The surface at issue on RsfS, a bacterial ribosomal silencing factor, brings together a few strands, a helical stretch and the loops around them. It mixes aromatic and aliphatic side chains with several acidic ones, so a binder meets both greasy and charged ground.

The target sequence was: MRPKNLSKHIIKILSEKKAEDILLIDVRRVLSPYISYFVIATATSETHSRALIDEIKQKLKKKGIKTSHIEGYLYGHWILMDYIDVVVHIFLPEERKYYGLEDLWGDMPTYRFS

The starting binder, a 124-residue nanobody, was: DVQLVESGGGLVQPGGSLRLSCAASGFTFSNAVMGWFRQAPGKEREFIGAISSSGSSTYYAVSEKGRFTISRDNSKNTLYLQMNSLRPEDTAVYYCAALITPYPPENPDSYGYWGQGTLVTVSS

Predicted structure:
């Protein structure tokens, strides 16, 4: 699946499961050919963040798309989900503000969903 | 070939200031998120901060107490670290690095290209 279409699938899942402030960041200018997109979203709790990751993993597995790596799942305040060309970051609200990842990459084309 | 070359290190008295430079070549510097690290003898590399590709956003380590300022000049392909009010515990080799992964900027494994470092010694 092409990276843009993969990102759109992930964003749809996040939106359906009520993730907040969903962003797509196009990082191809800097990280191509290694990484194409970041998807950033906010979960309301640790349980919600883990549920978002579980849903993405389950639905993409049904499409034959395996997750390369997941980091931070157990703690649940910041979870990184690596699909090689697309990387998903799920934050709780305070952690999203604290790490400022979207500001650090804010010079890249950014698209909001929700 | 990607090259990062730090300069401006040296011996400085406590309370003094230094400005470190990192000259970049072999990639489009203006597209890169850049970071500064330091490593004191016998310690792991410690994150100082990172700066966005345009220089419009900076992120500093929680332990950073506002004495250091990261800047860049994309027209000169150069990253800077201004260090003020230096203390003996700031003695370390200082490294610049280019961020190549989506992992947190404080993790050294997030960076794929590193300079060889410049030594800063703070001593009376």
């Amino acid at each position: 699946m092409r990276p843009k279409n993969l990102s759109k699938h992930i964003i749809k899942i996040l939106s359906e499961k009520k993730a907040e402030d969903i962003l797509l960041i196009d990082v191809r200018r800097v990280l191509s050919p290694y990484i194409s997109y970041f998807v950033i979203a906010t979960a309301t709790s640790e349980t919600h963040s883990r549920a978002l990751i579980d849903e993405i993993k389950q639905k993409l597995k049904k499409k034959g798309i395996k997750t390369s790596h997941i980091e931070g799942y157990l703690y649940g305040h910041w979870i990184l989900m690596d699909y090689i060309d697309v990387v998903v970051h799920i934050f709780l609200p305070e952690e999203r503000k604290y790490y400022g990842l979207e500001d650090l990459w804010g010079d890249m084309p950014t698209y909001r969903f929700s | 070939d990607v090259q990062l070359v730090e300069s401006g290190g040296g011996l400085v008295q406590p309370g003094g200031s230094l400005r470190l430079s990192c000259a970049a070549s072999g990639f489009t510097f203006s597209n890169a998120v850049m970071g500064w690290f330091r490593q004191a003898p016998g310690k792991e590399r410690e994150f100082i901060g990172a700066i966005s590709s345009s220089g419009s956003s900076t992120y500093y380590a929680v332990s950073e107490k506002g004495r250091f300022t990261i800047s860049r000049d994309n027209s000169k392909n150069t990253l800077y670290l201004q260090m003020n009010s230096l203390r003996p515990e700031d003695t370390a080799v200082y490294y610049c690095a280019a961020l190549i992964t989506p992992y947190p900027p404080e993790n050294p494994d997030s960076y794929g290209y590193w300079g060889q470092g410049t030594l800063v010694t703070v001593s009376s």

All structures and binding outcomes described here were computed, and none was measured. Residues are numbered sequentially along each chain, not by an antibody scheme. Every mutation was in the binder, and each round was built on and compared with the working design, the best one so far. At the outset, the nanobody could not be placed on the target with confidence.

Round 1 changed Gly55 to Arg in CDR2, the second of the three binding loops. The variant looked like a worse binder in the prediction and was dropped. Neither version had a reliable pose, so contacts could not explain why.

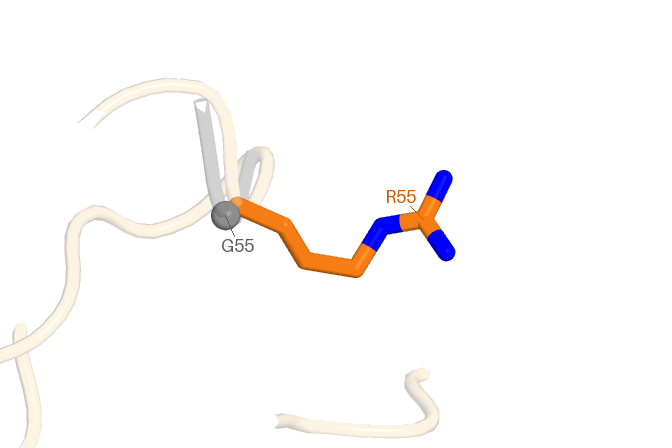
Gly55 to Arg, with no target residue near enough to draw; close-ups show old side chains in gray, new ones in orange and target residues in blue. Here and below, any dashes link polar atoms that lie close in one sampled model; only those that persist from model to model count as bonds in the text.

In round 2, Ser52 to Gly, also in CDR2, was predicted to leave the nanobody binding less tightly. Glycine can make a loop floppier, but with the pose still uncertain this was only a guess. Ser52 stayed.

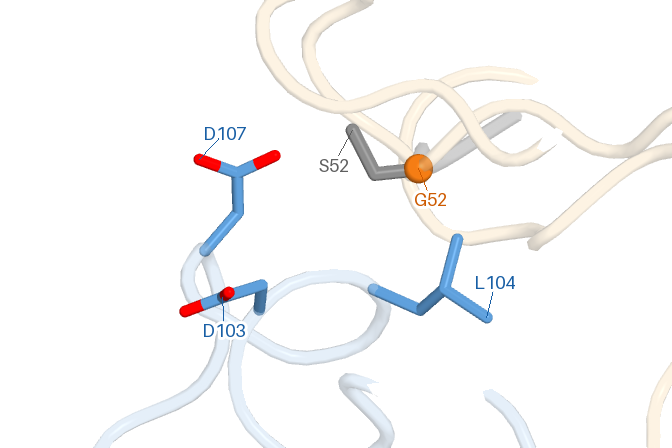
Ser52 to Gly, with target Asp103, Leu104 and Asp107.

Round 3 took Asn107 to Arg in CDR3, and the binder showed a gain in predicted affinity. A confident pose appeared, with the arginine forming a salt bridge to Glu71 on a target strand. A long, positive side chain reaching this carboxylate plausibly helped fix the nanobody in one orientation. This became the working design.

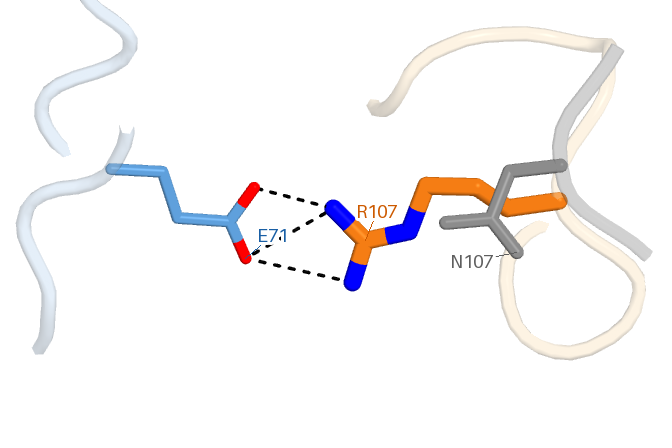
Asn107 to Arg, with target Glu71.

With Val33 to Trp in CDR1 and Ser57 to His in CDR2, the round 4 binder ranked far below the working design in predicted binding. Val33 had rested against target Leu104 and Trp105, while Ser57 had touched target Asp103 and hydrogen-bonded to its backbone. Afterwards the pose was no longer reliable. The larger rings may have crowded this helical patch, but neither could be blamed alone, and both were discarded.

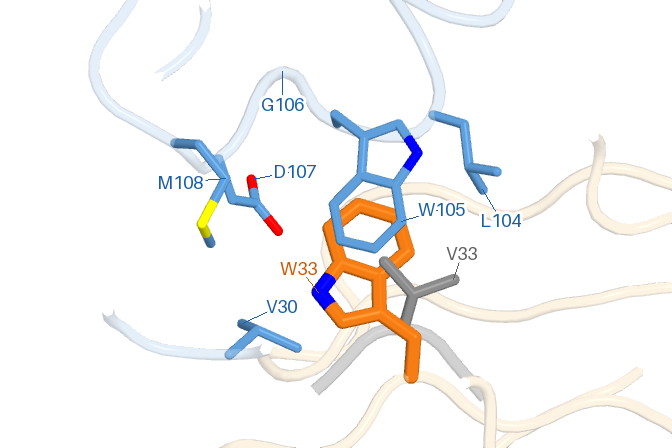
Val33 to Trp, with target residues including Val30, Leu104 and Trp105.

Round 5 paired Asn31 to Leu in CDR1 with Ser57 to Ile. The modelled variant looked like a much worse binder and was set aside. Asn31 had lain against target Arg29, and Ser57 against target Asp103, but the mutant had no dependable placement. Putting greasy side chains beside these charged residues may have been costly at either site.

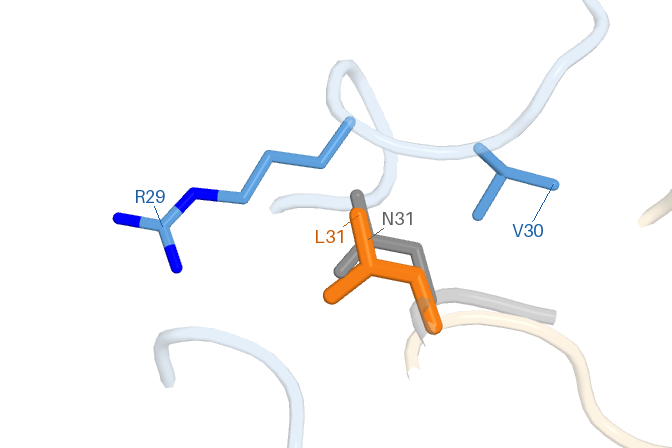
Asn31 to Leu, with target Arg29 and Val30.

In round 6, Ile51 to Leu and Ser52 to Pro in CDR2 were predicted to leave binding far weaker. Ile51 had only grazed target Leu104, whereas Ser52 had packed against it and hydrogen-bonded to target Asp107. The pose again became uncertain. Proline lacks a hydroxyl and constrains the backbone, making it the natural suspect, though it was not tested alone. Neither mutation was kept.

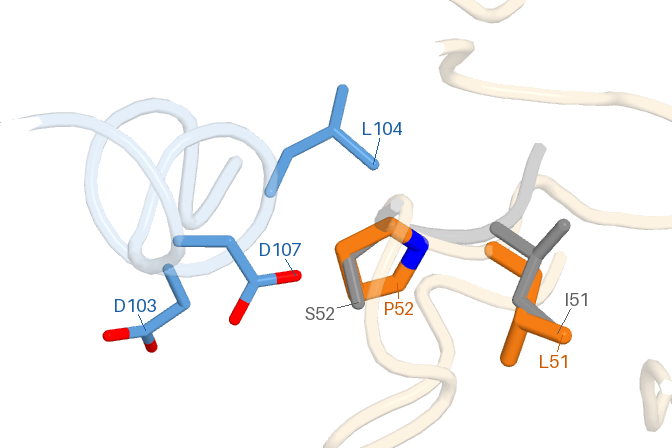
Ser52 to Pro and Ile51 to Leu, with target Asp103, Leu104 and Asp107.

Round 7 changed Pro104 to Lys in CDR3, and computed affinity rose. Like the proline, the lysine lay against target Trp78, whose ring suits a long hydrocarbon stem. Elsewhere, binder Tyr59 gained contact with target Leu104, and binder Pro102 with target Trp105. Removing the proline may have let the loop settle more closely, and a positive charge may have suited nearby target Glu71. Lys104 was carried forward.

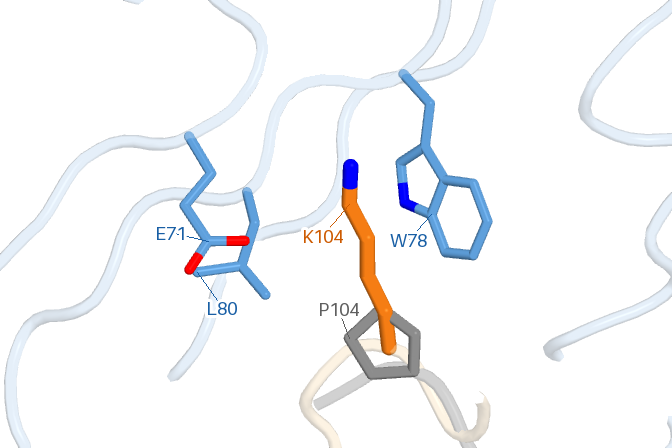
Pro104 to Lys, with target Glu71, Trp78 and Leu80.

With Ile100 to Leu in CDR3, the round 8 binder was predicted to rank alongside the working design. Both isomers leaned on Leu31 in a target loop, which seemed indifferent to where the side chain branched. Ile100 remained.

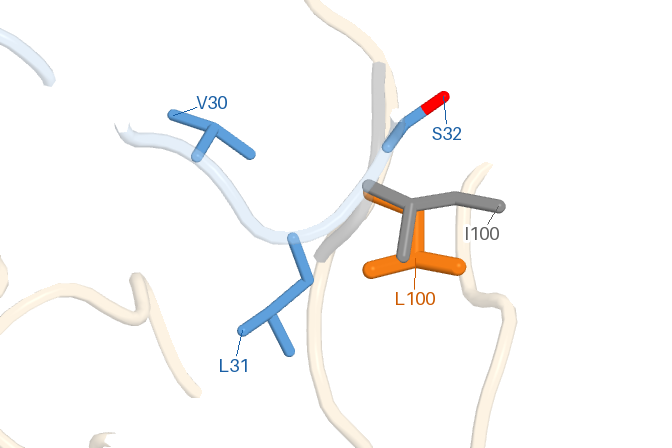
Ile100 to Leu, with target Val30, Leu31 and Ser32.

Round 9 combined Val33 to Ile with Ile51 to Leu. The modelled variant looked like a better binder and became the working design. Ile33 kept the contacts with target Leu104 and Trp105, and Leu51 still only brushed target Leu104. One extra carbon at position 33 may have improved the fit, but unchanged contacts could not show which mutation helped. Leu51 was evidently tolerable here, strengthening the suspicion of proline in round 6.

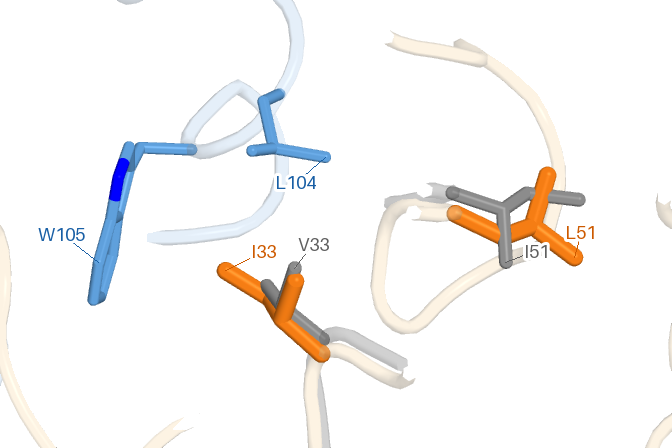
Val33 to Ile and Ile51 to Leu, with target Leu104 and Trp105.

In round 10, Leu51 to Tyr and Ser53 to His were expected to leave the nanobody binding much less tightly. Leu51 had contributed little direct contact, but Ser53 had held target Asp107 through both backbone and side-chain hydrogen bonds. No trustworthy pose survived, perhaps because one or both rings distorted CDR2. The pair was rejected.

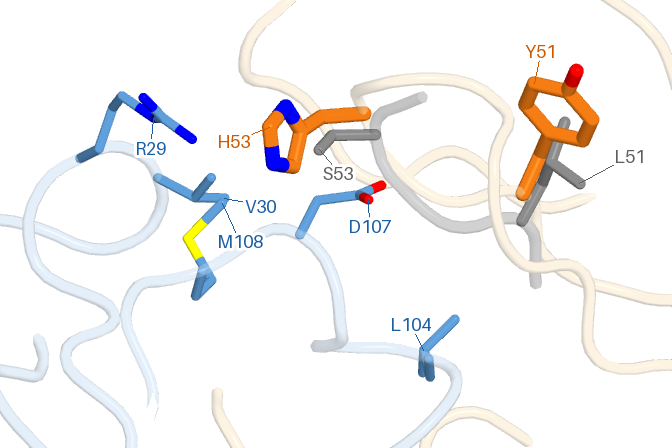
Ser53 to His and Leu51 to Tyr, with target residues including Leu104, Asp107 and Met108.

Round 11 introduced Ser57 to His together with Ala98 to Asp in CDR3. The binder showed a large loss of predicted affinity and was not kept. His57 touched target Asp103 and Leu104 but lacked the serine's hydrogen bond. Ala98 had skimmed target Leu31, while Asp98 found no steady partner. Binder Phe27 and Ile100 also lost their packing against target Leu31, as did binder Pro102 against target Trp105. A charge at the base of CDR3 may have shifted the loops, although His57 had now featured in two poor variants.

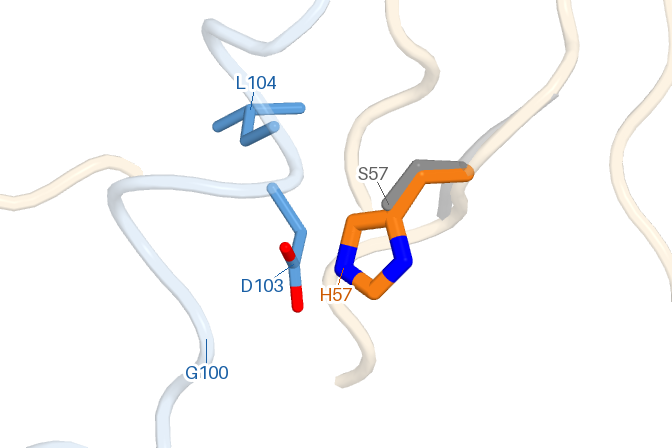
Ser57 to His, with target Gly100, Asp103 and Leu104.

With Glu106 to Trp in CDR3, the round 12 binder fell far below the working design in predicted binding. The glutamate had scarcely reached target Trp78, whereas the tryptophan pressed against both that residue and target Tyr99. However, binder Tyr59 lost its hold on target Leu101 and Leu104. The bulky ring seemingly won its contacts by displacing more useful ones, so Glu106 stayed.

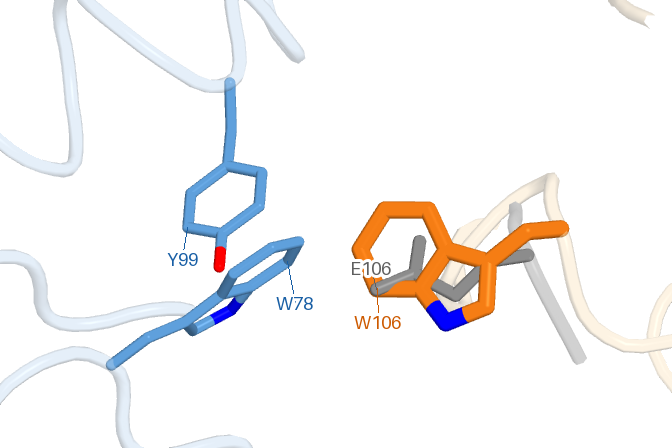
Glu106 to Trp, with target Trp78 and Tyr99.

Round 13 changed Tyr103 to Val in CDR3, and the variant looked like a weaker binder in the prediction. The tyrosine had covered Leu80, Asp82 and Val87 on the target's strands and hydrogen-bonded to that aspartate. Valine kept the two greasy contacts but lost the aspartate entirely, suggesting that reach and a polar tip mattered here. Tyr103 was retained.

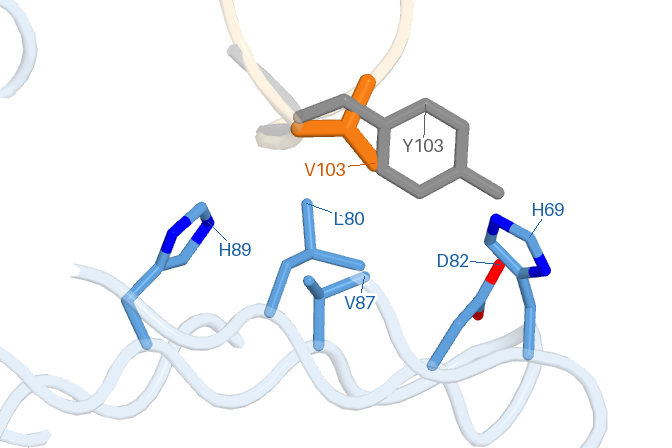
Tyr103 to Val, with target residues including Leu80, Asp82 and Val87.

In round 14, Ala32 to Tyr in CDR1 and Thr101 to Leu in CDR3 were predicted to tighten binding. Ala32 had lacked a steady contact, but Tyr32 reached target Val30. Thr101 had only grazed target Tyr34 and Trp105, while Leu101 settled against target Tyr34 and Ile35. This new hydrophobic packing apparently outweighed the packing lost by binder Phe27 and Ile100 on target Leu31, and by binder Tyr59 on target Leu101. Both mutations entered the working design, their separate contributions unknown.

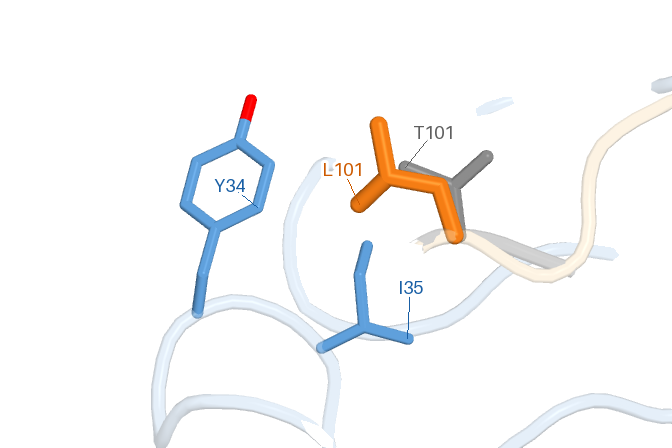
Thr101 to Leu, with target Tyr34 and Ile35.

Round 15 combined Ile100 to Leu with Glu106 to Phe, and computed affinity showed essentially no change. Leu100 traded a glancing touch on target Leu31 for equally faint ones on target Val30 and Ser32. Phe106 packed against target Trp78 where the glutamate had hardly reached, and binder Pro105 joined it. Meanwhile, binder Ser53 exchanged a hydrogen bond to target Asp107 for packing, and binder Tyr59 lost target Leu104. Gains and losses may have cancelled, and neither mutation was adopted.

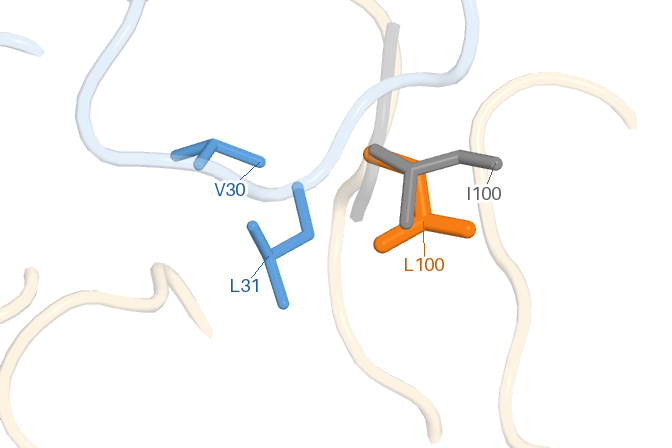
Ile100 to Leu, with target Val30 and Leu31.

With Ser53 to Ala, the round 16 binder ranked about level with the working design in predicted binding. Alanine kept the backbone hydrogen bond to target Asp107 and replaced the side-chain bond with simple packing. The hydroxyl therefore seemed dispensable, though Ser53 stayed in place.

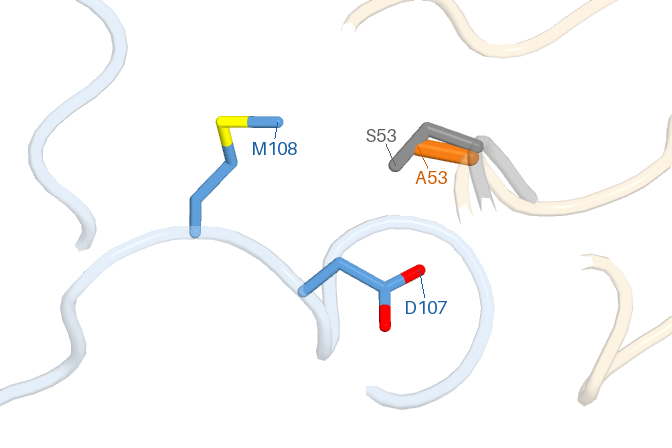
Ser53 to Ala, with target Asp107 and Met108.

Round 17 paired Ser52 to Gly with Tyr59 to Leu, both in CDR2. The modelled variant looked like a far worse binder and was dropped. Ser52 had packed against target Leu104, but Gly52 merely brushed it and target Asp107. Leu59 kept the tyrosine's contact with target Tyr99 while losing target Leu104. Binder Ser53 also lost its backbone bond to target Asp107, and a new contact between binder framework Val62 and target Tyr98 evidently did not compensate. Either smaller side chain could have loosened the loop's seating.

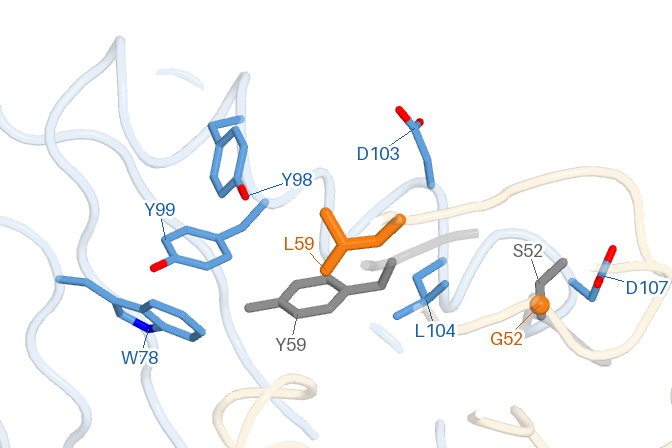
Tyr59 to Leu and Ser52 to Gly, with target residues including Tyr98, Tyr99, Leu104 and Asp107.

The best design overall came from round 14 and carried Ala32 to Tyr, Val33 to Ile, Ile51 to Leu, Thr101 to Leu, Pro104 to Lys and Asn107 to Arg. It had a confidently modelled interface and was predicted to bind far better than the start.

Its sequence was: DVQLVESGGGLVQPGGSLRLSCAASGFTFSNYIMGWFRQAPGKEREFIGALSSSGSSTYYAVSEKGRFTISRDNSKNTLYLQMNSLRPEDTAVYYCAALILPYKPERPDSYGYWGQGTLVTVSS

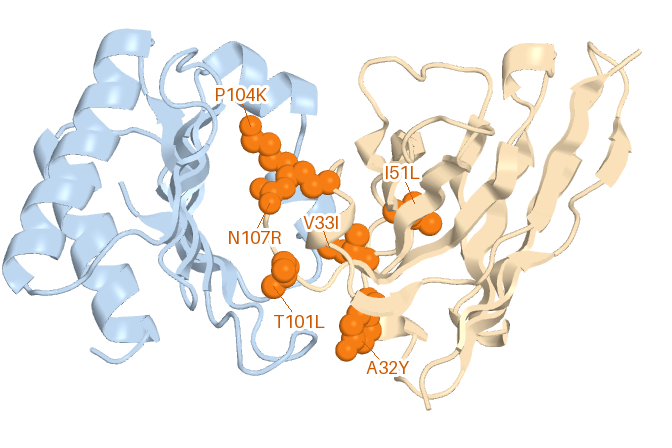
The whole final complex, with the target pale blue, the binder pale orange and side chains that differ from the start as orange spheres.

Across the target's strands, the predictions favored a CDR3 with Arg107 to pair with target Glu71, Lys104 to lie on target Trp78, and Tyr103 to cover hydrophobic residues while hydrogen-bonding to target Asp82. Binder Pro102, never varied, sat among target Ile35, Phe38, Val87 and Trp105 and made a backbone hydrogen bond to target His89. Hydrophobic packing was favored nearby, with binder Ile33 on target Leu104 and Trp105, binder Tyr32 on target Val30, and binder Leu101 on target Tyr34 and Ile35, although each arrived as half of a pair.

In CDR2, the predictions favored small residues against target Asp103, Leu104 and Asp107: serines at 52, 53, 54 and 57, with alanine tolerated at 53 and position 54 untested. They also favored keeping binder Tyr59 against target Tyr99 and Leu104. They argued against glycine at binder position 52, arginine at 55, valine at 103 and tryptophan at 106. From paired mutations only, they also cautioned against proline at 52, aspartate at 98 and much bulkier side chains at 33, 51, 53 or 57.